Reading the interface of a minibinder against a Dyella HicB family protein

The starting design is a helical minibinder of 64 residues that lies across the strands and an adjoining loop of its target, a HicB family protein from Dyella. All structures and binding outcomes here are computed predictions, not measurements.

Target sequence: MNLWAVMAVGEGFAHLEGTASFELYGVVSAADAHAALDKAIDLAVQRWPEIAQGREGAGAMIHAEEVNEITMTPGMEVDVVDVSWV

Starting design: QKVFEQIPNAFLASLSREEIQKFVEELEKELKKRGYSEKEIGKILVEVIILRMKVSRQARLAAQ

The predicted pose of the binder on its target:
Amino acid sequence: MNLWAVMAVGEGFAHLEGTASFELYGVVSAADAHAALDKAIDLAVQRWPEIAQGREGAGAMIHAEEVNEITMTPGMEVDVVDVSWV
Amino acid sequence: QKVFEQIPNAFLASLSREEIQKFVEELEKELKKRGYSEKEIGKILVEVIILRMKVSRQARLAAQ
């Protein structure tokens, strides 16, 4: 289990009666880069359920822009995410 | 005063994936020297990692 810095972008999501994009930033523990991205998305949807609601429209997609392994140090708070609607 | 507030955004935005990892390692050592607890250090390092990704994206978008 490794630590990952994740940055992803959601495009084409329904939000505030329009179509919007969001930026997802996170530091998560996962076995590999794919699992890290999936976990970051799952955490984001848990904290901001409107992401899941907006995904039900056609054309919504999320793509990773950065997924890189980082060294864990004692005291790091892991499995943290932040979302900003653009 | 938080340590990452003394780090210019332009510097953080310029760091490659390998460079941010080295920077985080050196920052951990400096924070230990200054007497920060493990919990304080861990929080600062996560905040710096996230901030670097944010400012790096802002720089890429500004260059388009």
């Amino acid at each position: 289990m490794n630590l990952w810095a994740v940055m992803a972008v959601g495009e084409g999501f329904a939000h505030l009666e329009g179509t919007a994009s969001f930026e997802l930033y996170g530091v998560v523990s996962a076995a590999d880069a794919h699992a890290a991205l999936d976990k970051a998305i799952d955490l984001a949807v848990q904290r901001w359920p409107e992401i899941a609601q907006g995904r039900e429209g056609a054309g919504a997609m999320i793509h990773a822009e950065e997924v890189n392994e980082i060294t864990m140090t004692p005291g790091m708070e892991v499995d943290v995410v932040d979302v900003s609607w653009v | 005063q938080k340590v990452f507030e003394q780090i210019p955004n332009a510097f953080l935005a310029s760091l490659s994936r390998e460079e941010i990892q080295k920077f985080v390692e050196e920052l951990e050592k400096e924070l230990k020297k200054r007497g920060y607890s493990e919990k304080e250090i861990g929080k600062i390092l996560v905040e710096v990692i996230i901030l670097r990704m944010k400012v790096s994206r802002q720089a890429r978008l500004a260059a388009q």

The binder's fourth helix supplies most of the interface. Its Leu45, Val46, Ile50 and Met53 cover a largely hydrophobic patch that includes target Met7, Tyr25, Val27 and Met76, while its Arg52, Lys54, Arg57 and Arg60 pair with acidic target side chains. The third helix rests against target Asn68, Thr71 and Thr73. Every replacement below is in the binder, and each mutant is compared with the current lead, initially the starting design.

Arg17 to Tyr with Ile49 to Trp leaves predicted binding unchanged. Tyr17 still lies against target Asn68 and adds a hydrogen bond to the backbone of target Glu69. Trp49 rests on target Ile70, which the isoleucine only grazed, but the added contacts bring no net benefit.

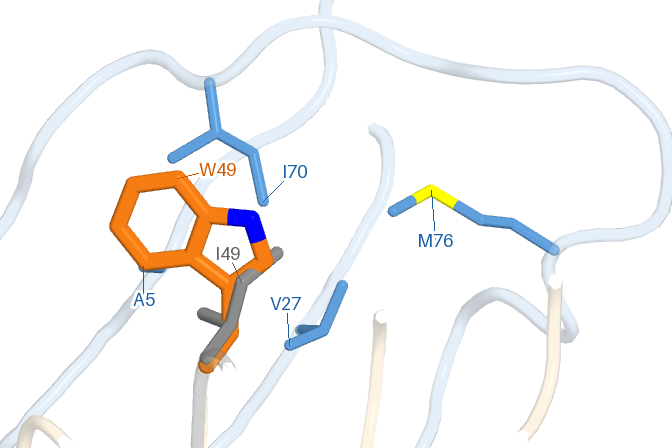
Ile49 to Trp, with the old side chain gray, the new one orange, and target Ala5, Val27, Ile70 and Met76 blue. Dashes in these pictures mark polar contacts in a single prediction; some don't hold up in repeat predictions, and the text doesn't count them.

Val3 to Ile with Lys39 to Glu is predicted to be tolerated. Position 3 stays off the target and position 39 only brushes target Gly75, which may be why even a charge reversal matters little.

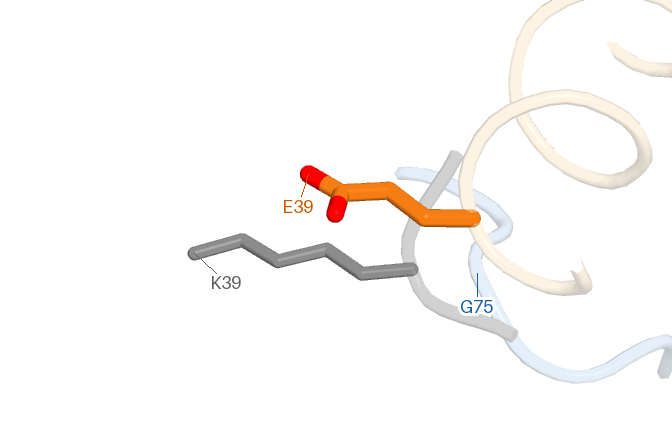
Lys39 to Glu beside target Gly75.

Gln21 to Lys ranks level with the current lead. A hydrogen bond to target Thr71 gives way to a glancing contact with target Glu69, while binder Arg17 gains a possibly compensating bond to target Asn68.

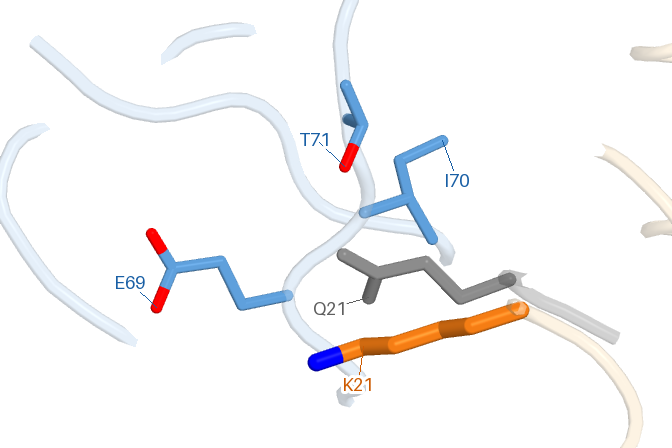
Gln21 to Lys with target Glu69, Ile70 and Thr71.

Arg52 to Glu with Lys54 to Ala reduces predicted binding. The salt bridges to target Glu66 and Asp82 both disappear, although Ala54 still touches target Tyr25. Losing positive charge beside these acids is a plausible cause, but the two replacements cannot be judged separately.

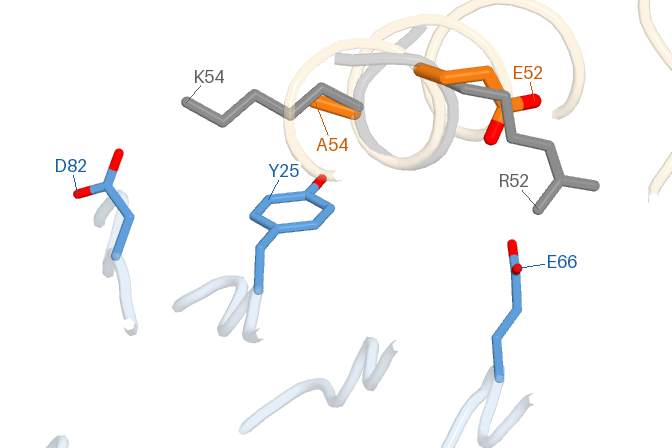
Arg52 to Glu and Lys54 to Ala with target Tyr25, Glu66 and Asp82.

Ile50 to Leu with Arg52 to His ranks about the same. Leucine stays on target Tyr25 and exchanges target Val27 for Gly26, while histidine loses the bridge to target Glu66. New contacts elsewhere, including a backbone hydrogen bond between binder Gly42 and target Glu77, may offset that loss.

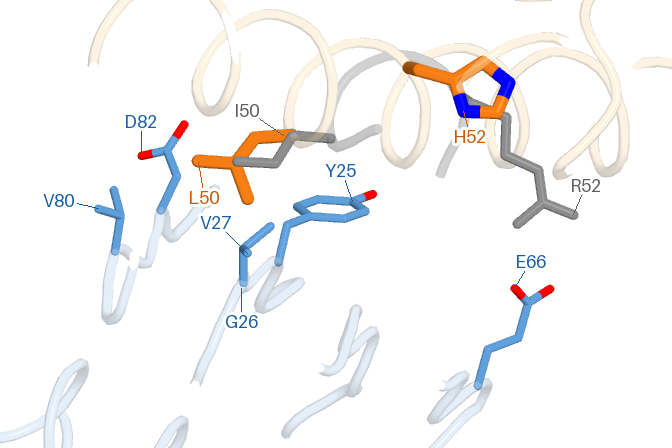
Ile50 to Leu and Arg52 to His with target Tyr25, Gly26, Val27 and Glu66.

Met53 to Val is a predicted loss. The long, flexible methionine reaches target Ala5, Val6, Met7, Tyr25 and Glu66, of which valine keeps only Met7 and Tyr25. A short, branched side chain apparently cannot fill this space.

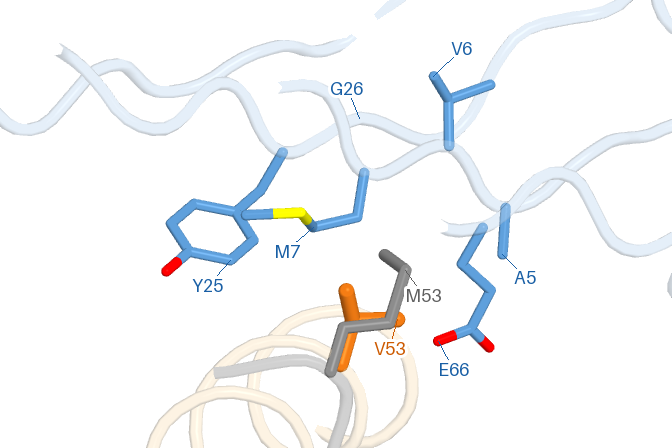
Met53 to Val with target Ala5, Val6, Met7, Tyr25 and Glu66.

Gly42 to Trp with Ile50 to Asp ranks far lower. The mutant cannot be placed reliably on the target, so only the old contacts offer clues. Tryptophan may crowd the target loop at Pro74 to Met76, which glycine skimmed, and aspartate would bring a charge against target Tyr25 and Val27. Either could be responsible.

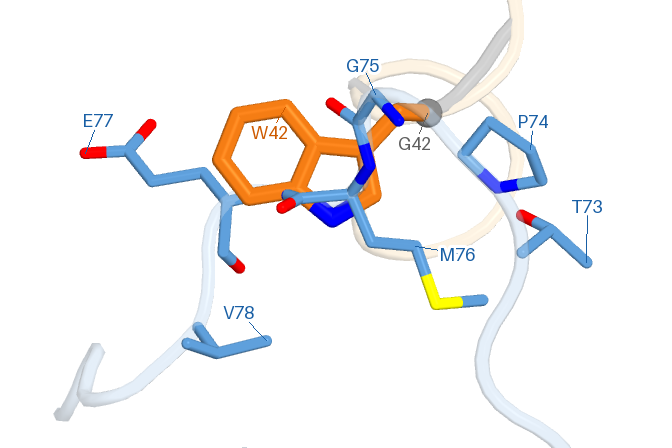
Gly42 to Trp, laid onto the earlier design's pose, with target Thr73 through Val78.

With Ile50 to Val, predicted binding is unchanged. Valine lets go of target Val27 but holds target Tyr25, suggesting that a smaller aliphatic side chain suffices here.

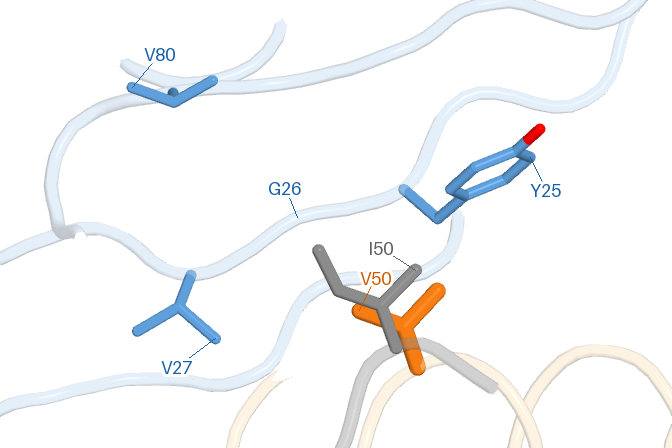
Ile50 to Val with target Tyr25, Gly26, Val27 and Val80.

Glu25 to Asp with Lys54 to Arg improves predicted binding, and both are carried forward in the current lead. Asp25 gives up a faint contact with target Thr71. Arg54 keeps the packing on target Tyr25 and the bridge to target Asp82, and adds a hydrogen bond to target Ser84. Arginine's broad guanidinium group suits several partners, though either replacement could account for the gain.

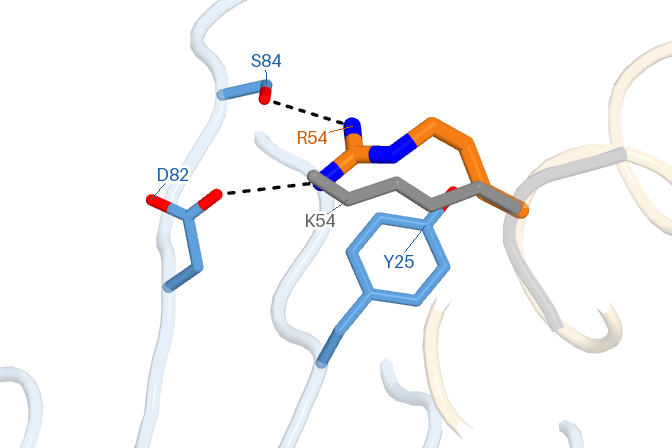
Lys54 to Arg with target Tyr25, Asp82 and Ser84.

Arg60 to Ile is predicted to be tolerated. The salt bridge to target Glu65 goes and isoleucine finds no lasting partner, so this pairing near the binder's end seems dispensable.

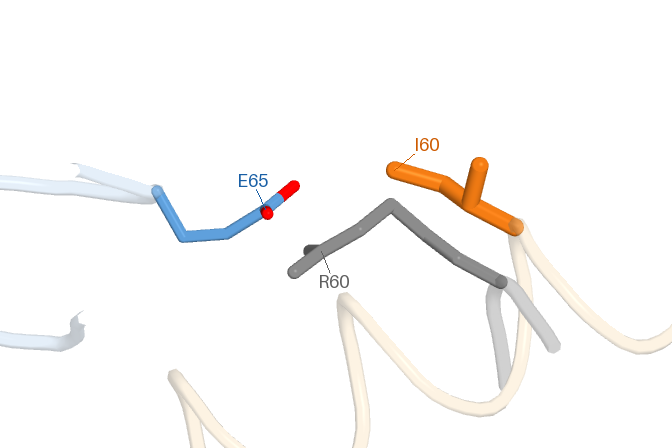
Arg60 to Ile with target Glu65.

Arg52 to Tyr is predicted to be damaging. Tyrosine cannot replace the bridge to target Glu66, and neighbouring binder Met53 slips from target Val6, Met7 and Glu66. The tolerated histidine mutant shows the same losses, however, so they are at most a partial explanation.

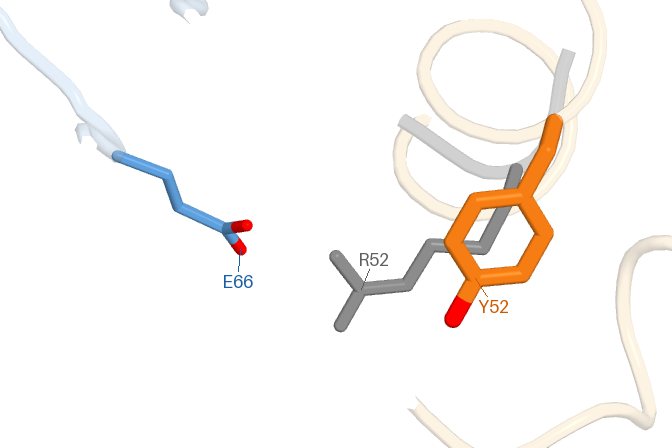
Arg52 to Tyr with target Glu66.

Leu45 to Phe with Ile50 to Tyr brings a large predicted loss. Position 45 shifts from target Met76 to Thr73, and Tyr50 lies on target Tyr25 and Gly26, leaving Val27. Binder Glu28, Ile49 and Arg54 also lose contacts, suggesting that one or both rings are too bulky for the helix to seat closely.

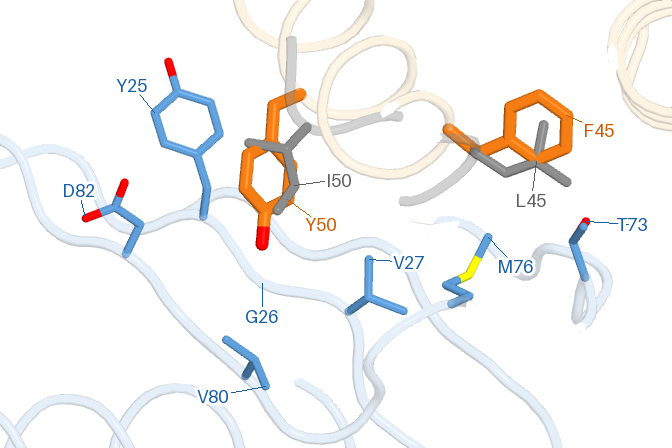
Leu45 to Phe and Ile50 to Tyr with target Tyr25, Gly26, Val27, Thr73 and Met76.

Arg52 to Met ranks lower. Methionine is long but uncharged, so the bridge to target Glu66 is lost, and binder Met53 withdraws from target Met7 and Glu66. New hydrogen bonds from the third helix apparently fail to compensate.

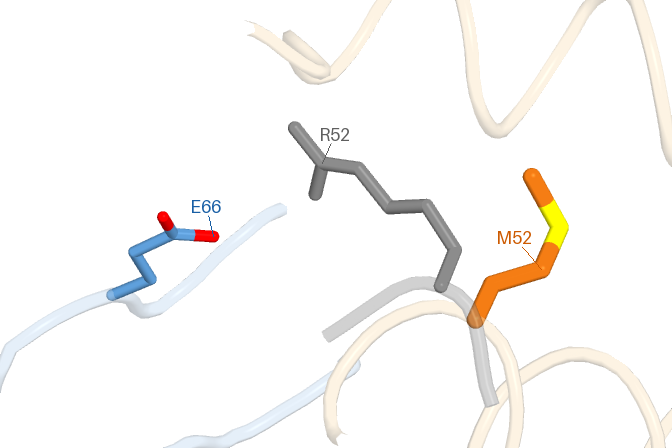
Arg52 to Met with target Glu66.

Arg54 to Met leaves the ranking essentially unchanged. The contacts with target Tyr25, Asp82 and Ser84 vanish, leaving light touches on target Met7 and Glu23. The contacts do not explain this tolerance, which cautions against crediting the earlier gain to the Ser84 bond.

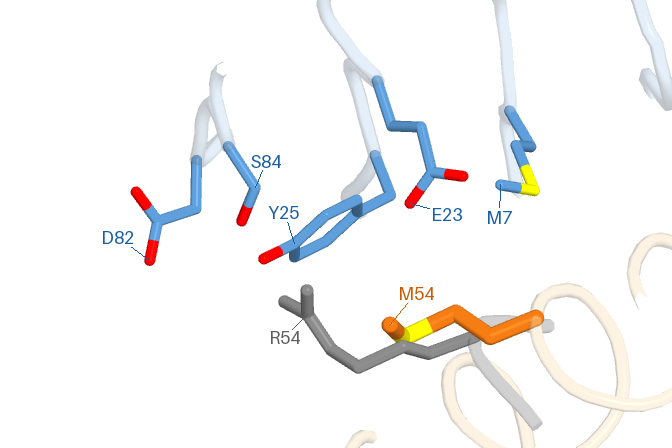
Arg54 to Met with target Met7, Glu23, Tyr25, Asp82 and Ser84.

Arg60 to His produces neither a predicted gain nor a loss. Like isoleucine, histidine gives up the bridge to target Glu65, again suggesting that little depends on it.

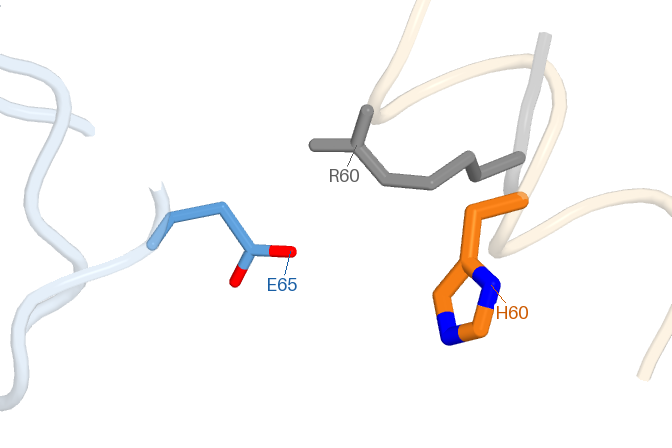
Arg60 to His with target Glu65.

Glu28 to Arg with Arg52 to Met sharply reduces predicted binding. The bridge to target Glu66 is lost again, and binder Leu45 leaves target Met76, while Arg28 touches target Thr73 as the glutamate did. Met52 alone costs less, so the charge reversal at 28 seems to add harm, at least in this pairing.

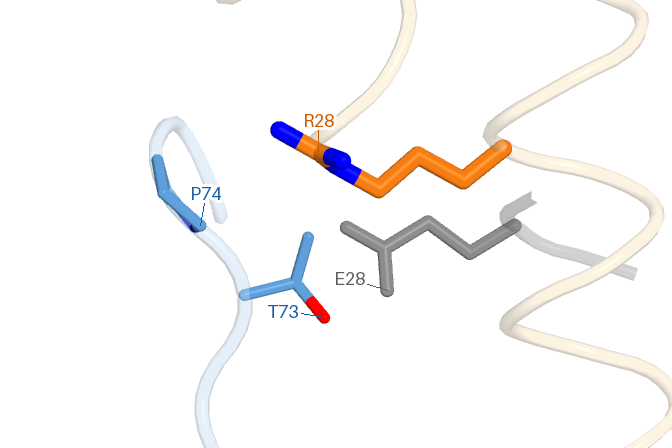
Glu28 to Arg with target Thr73 and Pro74.

Phe4 to Ala is predicted to be advantageous and joins the current lead. Neither side chain engages the target from this site in the first helix. Binder Ile50 gains target Gly26 and binder Ile49 loses target Ile70, but these shifts offer no clear explanation.

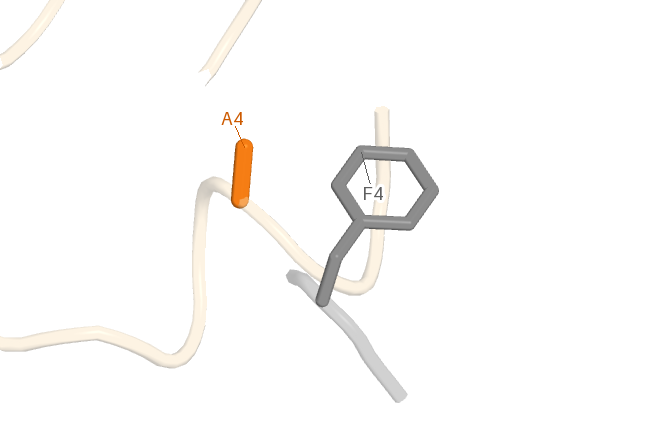
Phe4 to Ala, with no target residue close enough to draw.

Gln1 to Ser ranks higher and is kept. The binder's first residue has no stable contact with the target before or after, so the interface does not account for the gain.

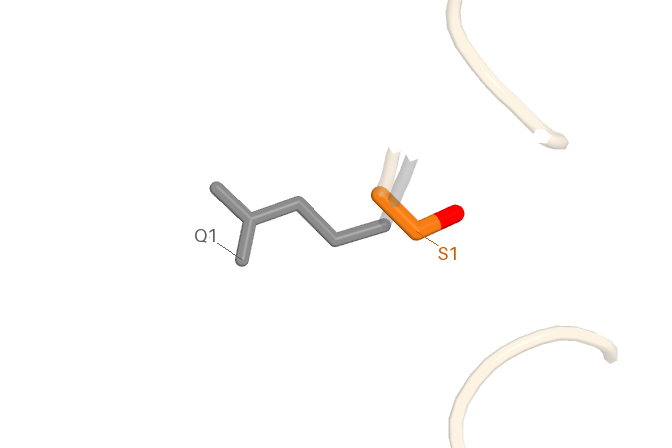
Gln1 to Ser, with no target residue near enough to show.

The best design overall carries Gln1 to Ser, Phe4 to Ala, Glu25 to Asp and Lys54 to Arg. It ranks far higher than the start, and its interface is predicted with confidence.

Final design: SKVAEQIPNAFLASLSREEIQKFVDELEKELKKRGYSEKEIGKILVEVIILRMRVSRQARLAAQ

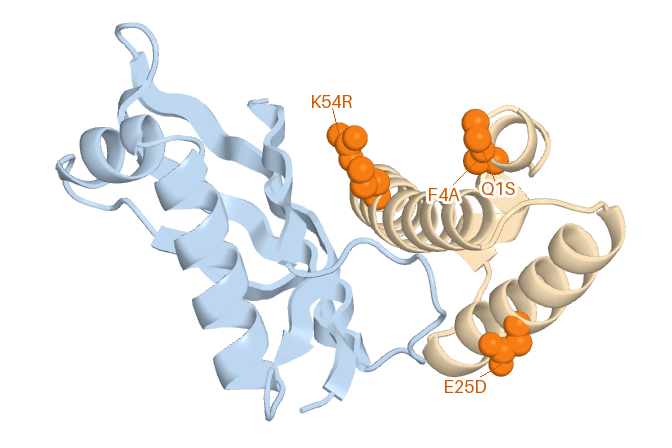
The final complex, with the target pale blue, the binder pale orange and side chains that differ from the start as orange spheres.

Against this target, the predictions favor a helix with a nonpolar face bordered by positive charge. They prefer a long methionine to valine at binder position 53, over target Ala5 to Met7, and accept Ile, Leu or Val at 50, against target Tyr25. Binder Leu45 and Val46 extend this face to target Met76. Arginine is the favored choice at 52, opposite target Glu66, although histidine is tolerated alongside Leu50. Binder Arg57 pairs with target Glu23 but is untested, while the salt bridges from 54 and 60 can each be spared. Away from the interface, the predictions favor the small Ser1 and Ala4.

They disfavor Tyr or Met at binder position 52, and the pairs Glu52 with Ala54, Arg28 with Met52, Trp42 with Asp50, and Phe45 with Tyr50. Those last two suggest keeping bulky rings and buried charge out of the closely fitting stretch at positions 42, 45 and 50.